# Mutating a minibinder against TcyC

Target, the bacterial L-cystine import ATP-binding protein TcyC: MTVIENIMEGQVTVLKRSKEEAREKGLKLLQKVGLLEKKDQYPCELSGGQQQRVAIARAMAMEPEVLLFDEPTSALDPELAAEVLKVMKDLSKEGMTMVVVTHKMSFARDAAHKVVFMENGSIVEVGTPDQVFENTGNERLKKFLSIIDD

Starting minibinder, 91 residues: ERPRRIYVPYLGPDGRITEVPARREDDVLFIDFERDGEPREIRIDPDGDVVVRRIPRDPDSRDYERFVRRLRRRPRRRVRLREGSIVALLR

Backbone model:
């Protein structure tokens, strides 16, 4: 299936939308993720960053209440990761709530509105990026941040 | 009353999408997922408090029952989660 067909599939089969409505919504989502020109390509022809943005558009087409990401840029080089992160920030500004599991401090510092820092499955610190990264009184977190700066 | 099932896509690092079990119970959102072979639950309160914890694998134990009941308690510190927020869970 082409990129646009992948984005349409769940809308037609699960949400029971007409093909015409599913395509219209899919094209708008591809424009939001910066991939409108790729609508007729196959996913295997895309870079890893482009494939990730298609996945975001496909998930968004189902109108979820929350998106859950697990290390969304860990397999991408920095330039491709930045493109995915920009899309995520833009969608957040449009009202999409996201929960992102990551070890990348740069993402949490730059993109998150709320940071939950965990160690060994326990919550160590909760707050805004400023509270966690700039103004933490937690010595364990301070040491961790000095070691793992990406 | 029955928890409402809701759709939560899980987007992994390889670009694959799966659906993870999720429910809304008393305006609290519960999302179940697996990390490193361990089941975990994310709880998001209406006022934006977030709790993440490991789910004990013995559903018949009192420890499991107590763990589930503690999921209903609100965290002491609260940061209000607004619509369109990005919540980072750092490990």
């Amino acid at each position: 299936m082409t990129v646009i067909e992948n984005i349409m599939e769940g809308q037609v089969t699960v949400l029971k939308r007409s093909k015409e409505e599913a395509r219209e919504k899919g094209l708008k989502l591809l424009q939001k993720v910066g991939l409108l020109e790729k609508k007729d390509q196959y996913p295997c022809e895309l870079s890893g960053g482009q494939q990730q943005r298609v996945a975001i558009a496909r998930a968004m087409a189902m109108e979820p209440e929350v998106l859950l990401f697990d290390e969304p840029t860990s397999a991408l080089d920095p330039e491709l990761a930045a493109e995915v992160l920009k899309v995520m920030k833009d969608l957040s500004k449009e009202g999409m709530t996201m929960v992102v599991v990551t070890h990348k401090m740069s993402f949490a510092r730059d993109a998150a509105h709320k940071v939950v820092f965990m160690e060994n499955g326990s919550i160590v610190e909760v707050g805004t990026p400023d509270q966690v990264f700039e103004n933490t009184g937690n010595e364990r977190l301070k040491k961790f941040l000095s070691i793992i700066d990406d | 009353e029955r928890p409402r099932r809701i759709y939560v896509p899980y987007l992994g690092p390889d670009g694959r999408i799966t659906e993870v079990p999720a429910r809304r119970e008393d305006d609290v959102l519960f999302i179940d997922f697996e990390r490193d072979g361990e089941p975990r639950e994310i709880r998001i309160d209406p006022d934006g408090d977030v709790v993440v914890r490991r789910i004990p694998r013995d559903p018949d134990s009192r420890d499991y029952e107590r763990f589930v009941r503690r999921l209903r308690r609100r965290p002491r510190r609260r940061v209000r989660l607004r619509e369109g927020s990005i919540v980072a869970l750092l490990r």

The site on TcyC spans largely hydrophobic strands around Leu68, Val100 and Val116, together with neighbouring helices and loops. All structures and binding effects here are computed, and none of these binders has been made or assayed.

Each design mutates the template, the best sequence so far. The first template is the starting minibinder, which has no reliable modelled pose.

## 1. What does Val87 to Leu do?

The mutation is predicted to be beneficial and enters the template. The binder now has a defined pose, with strand residue Leu87 forming backbone hydrogen bonds to target Met98 and Val100. Its longer side chain rests against target Val99 and Lys114, which may help seat the strand.

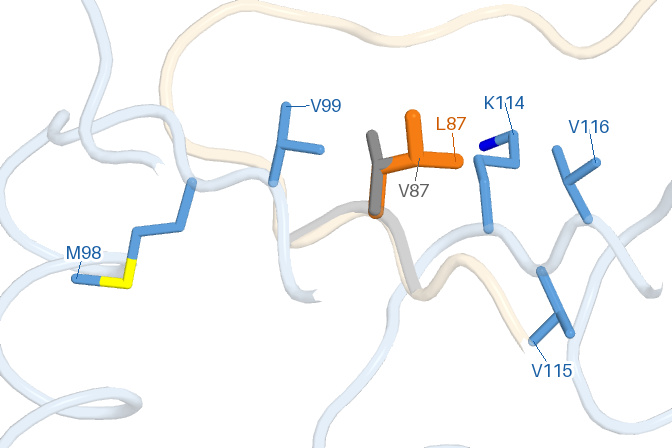
Val87 to Leu (old side chain gray, new orange), with target Met98, Val99 and Lys114 in blue. The close-ups each come from a single predicted structure, whose polar contacts are dashed; a bond that most other predictions lack is treated as absent in the text.

## 2. How does Arg4 to Ile fare?

It is predicted to be damaging, so the template stays. Arg4, in a binder loop, forms a salt bridge with target Glu65, whereas the isoleucine design cannot be placed reliably. This position may prefer a charged, flexible side chain to a branched hydrophobic one.

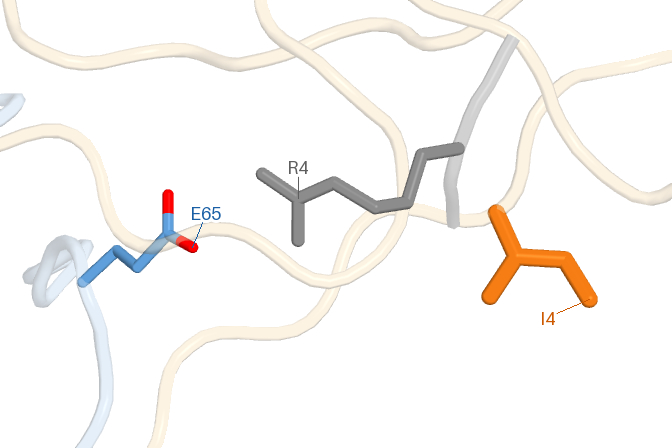
Arg4 to Ile, overlaid on the earlier pose beside target Glu65.

## 3. What if Leu11 to Asp, Ile86 to Ala and Leu87 to Lys are combined?

The combination is predicted to be strongly deleterious and is dropped. No dependable pose remains. In the template, these strand residues all meet hydrophobic surface: Leu11 at target Ile56 and Phe69, Ile86 at target Met98 and Phe107, and Leu87 at target Val99. Adding charge and removing bulk probably spoil that packing, though no single mutation can be blamed.

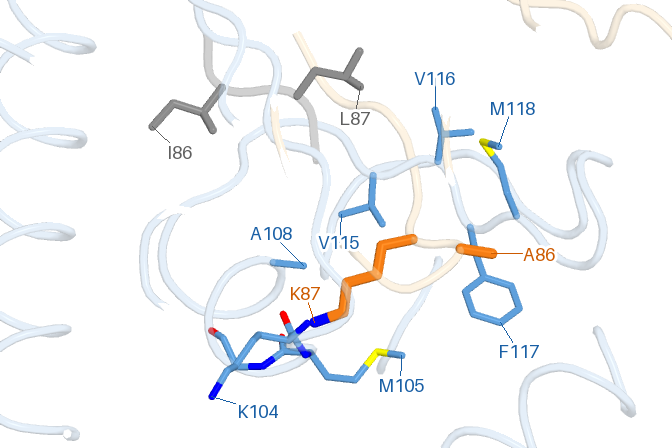
Ile86 to Ala and Leu87 to Lys, overlaid on the earlier pose near target Ala108, Val116 and Phe117.

## 4. What follows from Tyr7 to Glu?

A damaging effect is predicted, and Tyr7 stays. This loop residue lies against target Met62 and Pro64, but with glutamate the binder's placement becomes uncertain. A carboxylate is probably a poor substitute for a ring on this nonpolar patch.

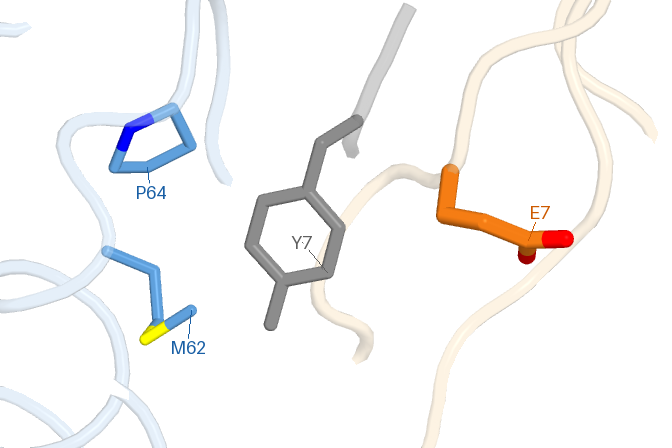
Tyr7 to Glu, with target Met62 and Pro64.

## 5. What do Arg40 to Tyr, Ser85 to Tyr and Ile86 to Phe do together?

They are predicted to be highly advantageous, and all three strand mutations join the template. The pose shifts. Where Ile86 lies by target Met98 and Phe107, Phe86 reaches a hydrophobic cluster of target Val115, Phe117, Phe133, Leu141, Phe144 and Ile148.

Tyr85 touches target Val101 and His103, and its backbone pairs with target Met118 instead of Met98. Tyr40 also leans on that Met118, which Arg40 only grazes. Greater hydrophobic burial is a plausible cause, but the credit cannot be divided.

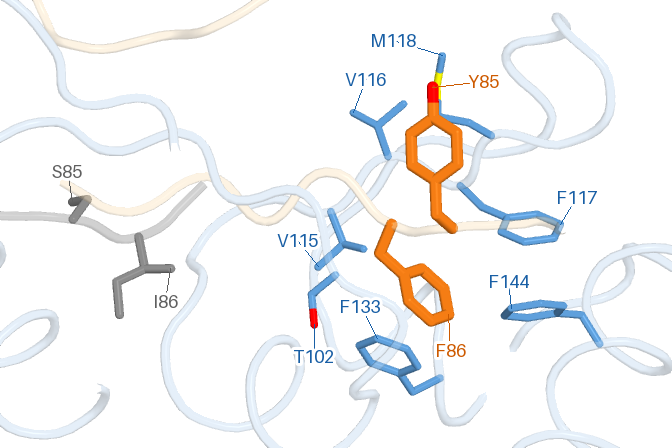
Ile86 to Phe and Ser85 to Tyr near target Phe117, Met118 and Phe144, with the old binder overlaid on the new pose.

## 6. What about Tyr10 to Phe, Leu11 to Phe and Gly15 to Arg?

These strand mutations are predicted to be neutral and are not kept. Without a hydroxyl, Phe10 loses the hydrogen bond to target Asp70. Phe11 preserves leucine's contacts and adds target Leu67, while Arg15 trades a backbone hydrogen bond to target Gln52 for glancing contacts. Gains and losses may cancel.

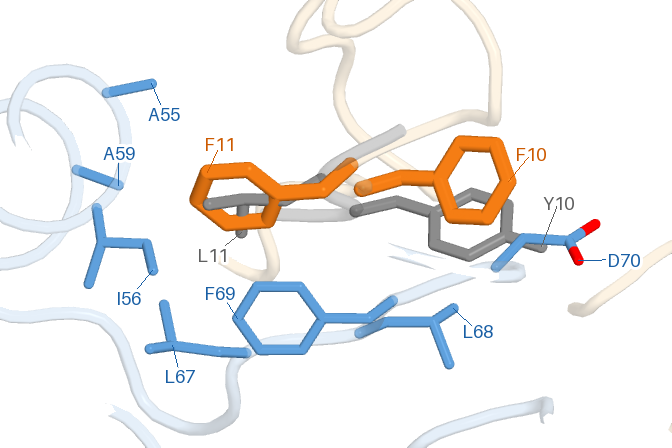
Leu11 to Phe and Tyr10 to Phe, with target Leu67, Leu68, Phe69 and Asp70.

## 7. What does Leu81 to Lys change?

It is predicted to be tolerated without gain, leaving the template as it is. Neither residue at this loop position touches the target steadily, which probably explains the indifference.

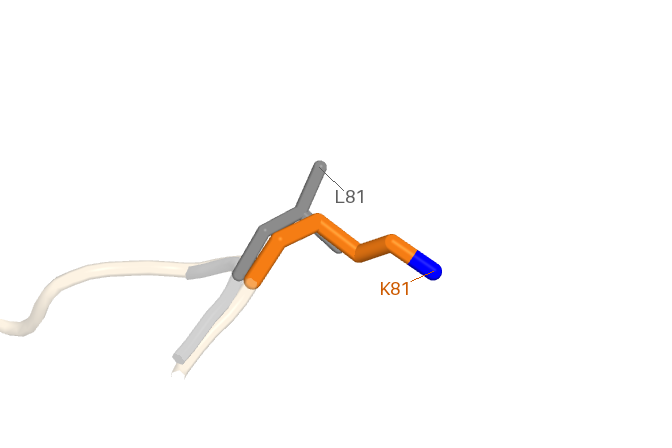
Leu81 to Lys, with no target residue close enough to draw.

## 8. How does Ala88 to Val compare?

The prediction is neutral, and Ala88 remains. Either strand residue pairs through its backbone with target Val100 and touches target Ala108. Valine also reaches target Ala112, but neighbouring binder Leu87 loses some packing, perhaps offsetting this.

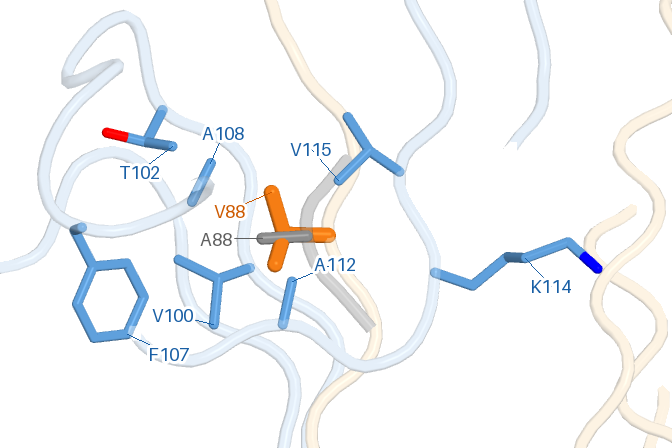
Ala88 to Val, with target Val100, Ala108 and Ala112.

## 9. What happens with Ala22 to Gly?

Glycine is predicted to be advantageous and is carried forward. This strand position has no steady target contact before or after, so its own contacts offer no explanation. Elsewhere, binder Tyr40, Val50 and Val52 gain packing against target Gly121, Lys114 and Val116 respectively, while binder Tyr7 and Val8 lose some contacts. The effect may be indirect.

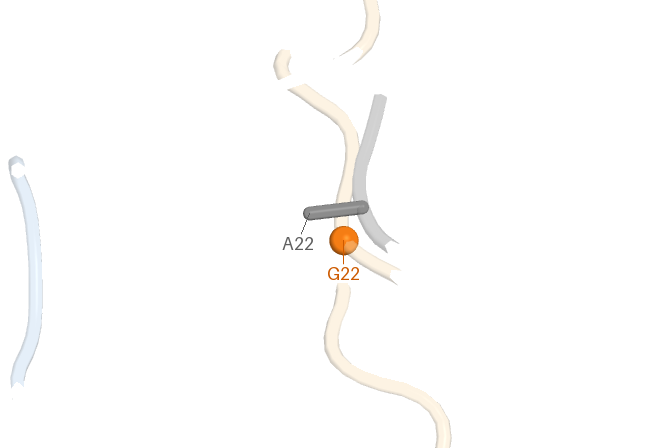
Ala22 to Gly, with no target residue within drawing range.

## 10. What comes of Val8 to Ala, Leu87 to Asn and Arg91 to Phe?

The set is predicted to be severely damaging and is discarded. Loop residue Ala8 only brushes target Val66, which valine packs against. Asn87 exchanges leucine's contact with target Val99 for a hydrogen bond to the backbone of target Thr102. Terminal Phe91 replaces a hydrogen bond to target Ser92 with packing around target Met98 and Phe107. Lost hydrophobic contact may outweigh the additions, though the mutations are not separated.

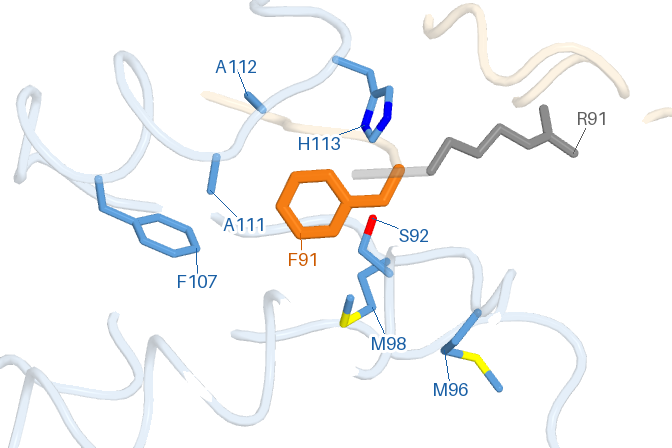
Arg91 to Phe, with target Ser92, Met98 and Phe107.

## 11. What is the effect of Asp49 to Trp?

A neutral result is predicted, so the template keeps Asp49. This strand residue's salt bridge to target Lys114 gives way to tryptophan packing against that lysine and target Val126, apparently an even trade.

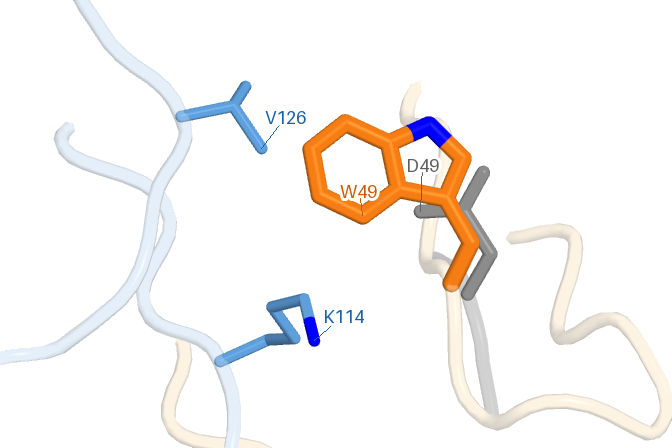
Asp49 to Trp, with target Lys114 and Val126.

## 12. How do Tyr10 to His, Val50 to Ile and Tyr85 to Ser fare?

Together they are predicted to be tolerated, without displacing the template. His10 retains tyrosine's packing and hydrogen bonds to target Asp70, and Ile50, like valine, touches target Lys114. Ser85 loses the ring's contacts but keeps backbone pairing with target Met118, suggesting that the ring is dispensable in this setting.

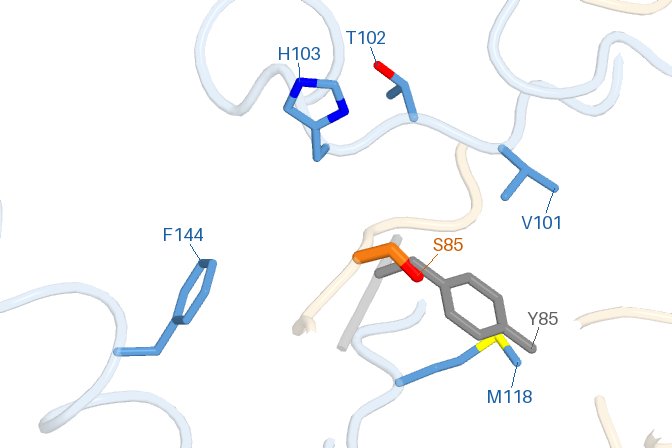
Tyr85 to Ser, with target Val101, His103 and Met118.

## 13. What if Arg4 to Lys, Arg54 to Asn and Leu89 to Val come together?

The design is predicted to be neutral and is not adopted. Lys4 stays positive but loses the salt bridge to target Glu65, so that bridge appears inessential. Binder position 54 only skims the target either way. Strand residue Val89 keeps backbone pairing with target His113 and Lys114, while its packing moves from the lysine to the histidine.

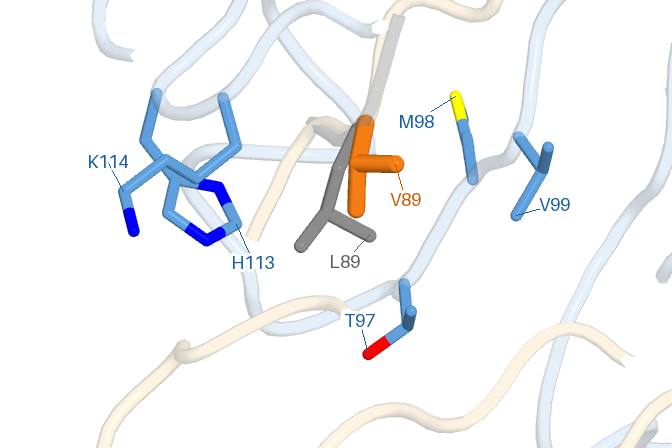
Leu89 to Val, with target Val99, His113 and Lys114.

## 14. What does Leu89 to Gln do?

It is predicted to be strongly deleterious, and leucine stays. The backbone pairing survives, but the side chain no longer packs against target Lys114, and binder Tyr40, Val50 and Val52 lose contacts too. Leucine and valine are both nonpolar, so a polar amide may disturb the local packing.

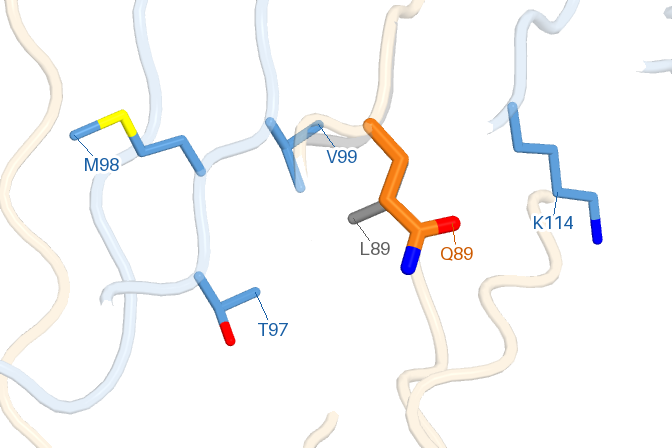
Leu89 to Gln, with target Thr97, Val99 and Lys114.

## 15. How does Ile17 to Leu compare?

The swap is predicted to be neutral, and the template is unchanged. This strand residue still meets Arg58 and Ala59 on a target helix, though it loses Ala55 there. Similar size and hydrophobicity seem to suffice.

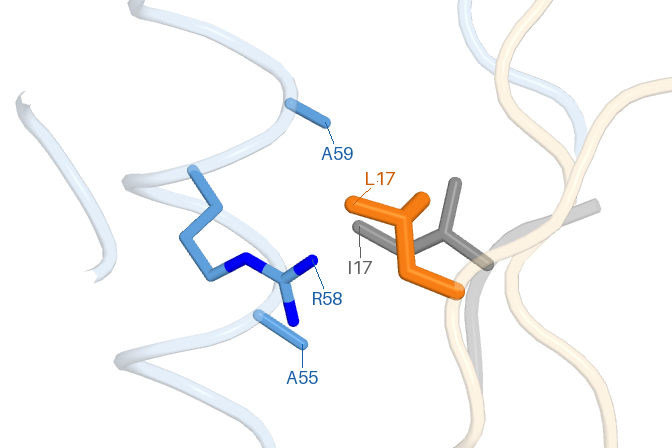
Ile17 to Leu, with target Ala55, Arg58 and Ala59.

## Which design comes out best?

Design 9 is predicted to be far better than the start, with a confidently modelled interface. It carries Ala22 to Gly, Arg40 to Tyr, Ser85 to Tyr, Ile86 to Phe and Val87 to Leu.

Its sequence: ERPRRIYVPYLGPDGRITEVPGRREDDVLFIDFERDGEPYEIRIDPDGDVVVRRIPRDPDSRDYERFVRRLRRRPRRRVRLREGYFLALLR

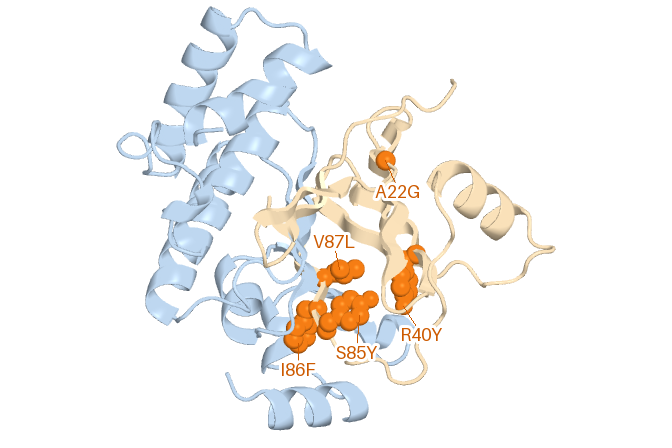
The final complex, with the target pale blue, the binder pale orange and mutated side chains as orange spheres.

## What does TcyC want from a binder?

The predictions favor two binder strands, residues 9–11 and 85–90, that pair with the target's backbone and cover nonpolar surface. The best design has leucine at 11, 87, 89 and 90, and phenylalanine at 86 in the cluster around target Phe117, although that mutation is never assessed alone. Binder Tyr7, Ile17 and Tyr40 extend the packing. Glycine is favored over alanine at 22, and a positive residue appears to suit position 4.

The predictions disfavor isoleucine at 4, glutamate at 7 and glutamine at 89, along with combinations that shrink hydrophobic interface residues while making 11 or 87 polar. Backbone pairing appears to need nonpolar side chains around it.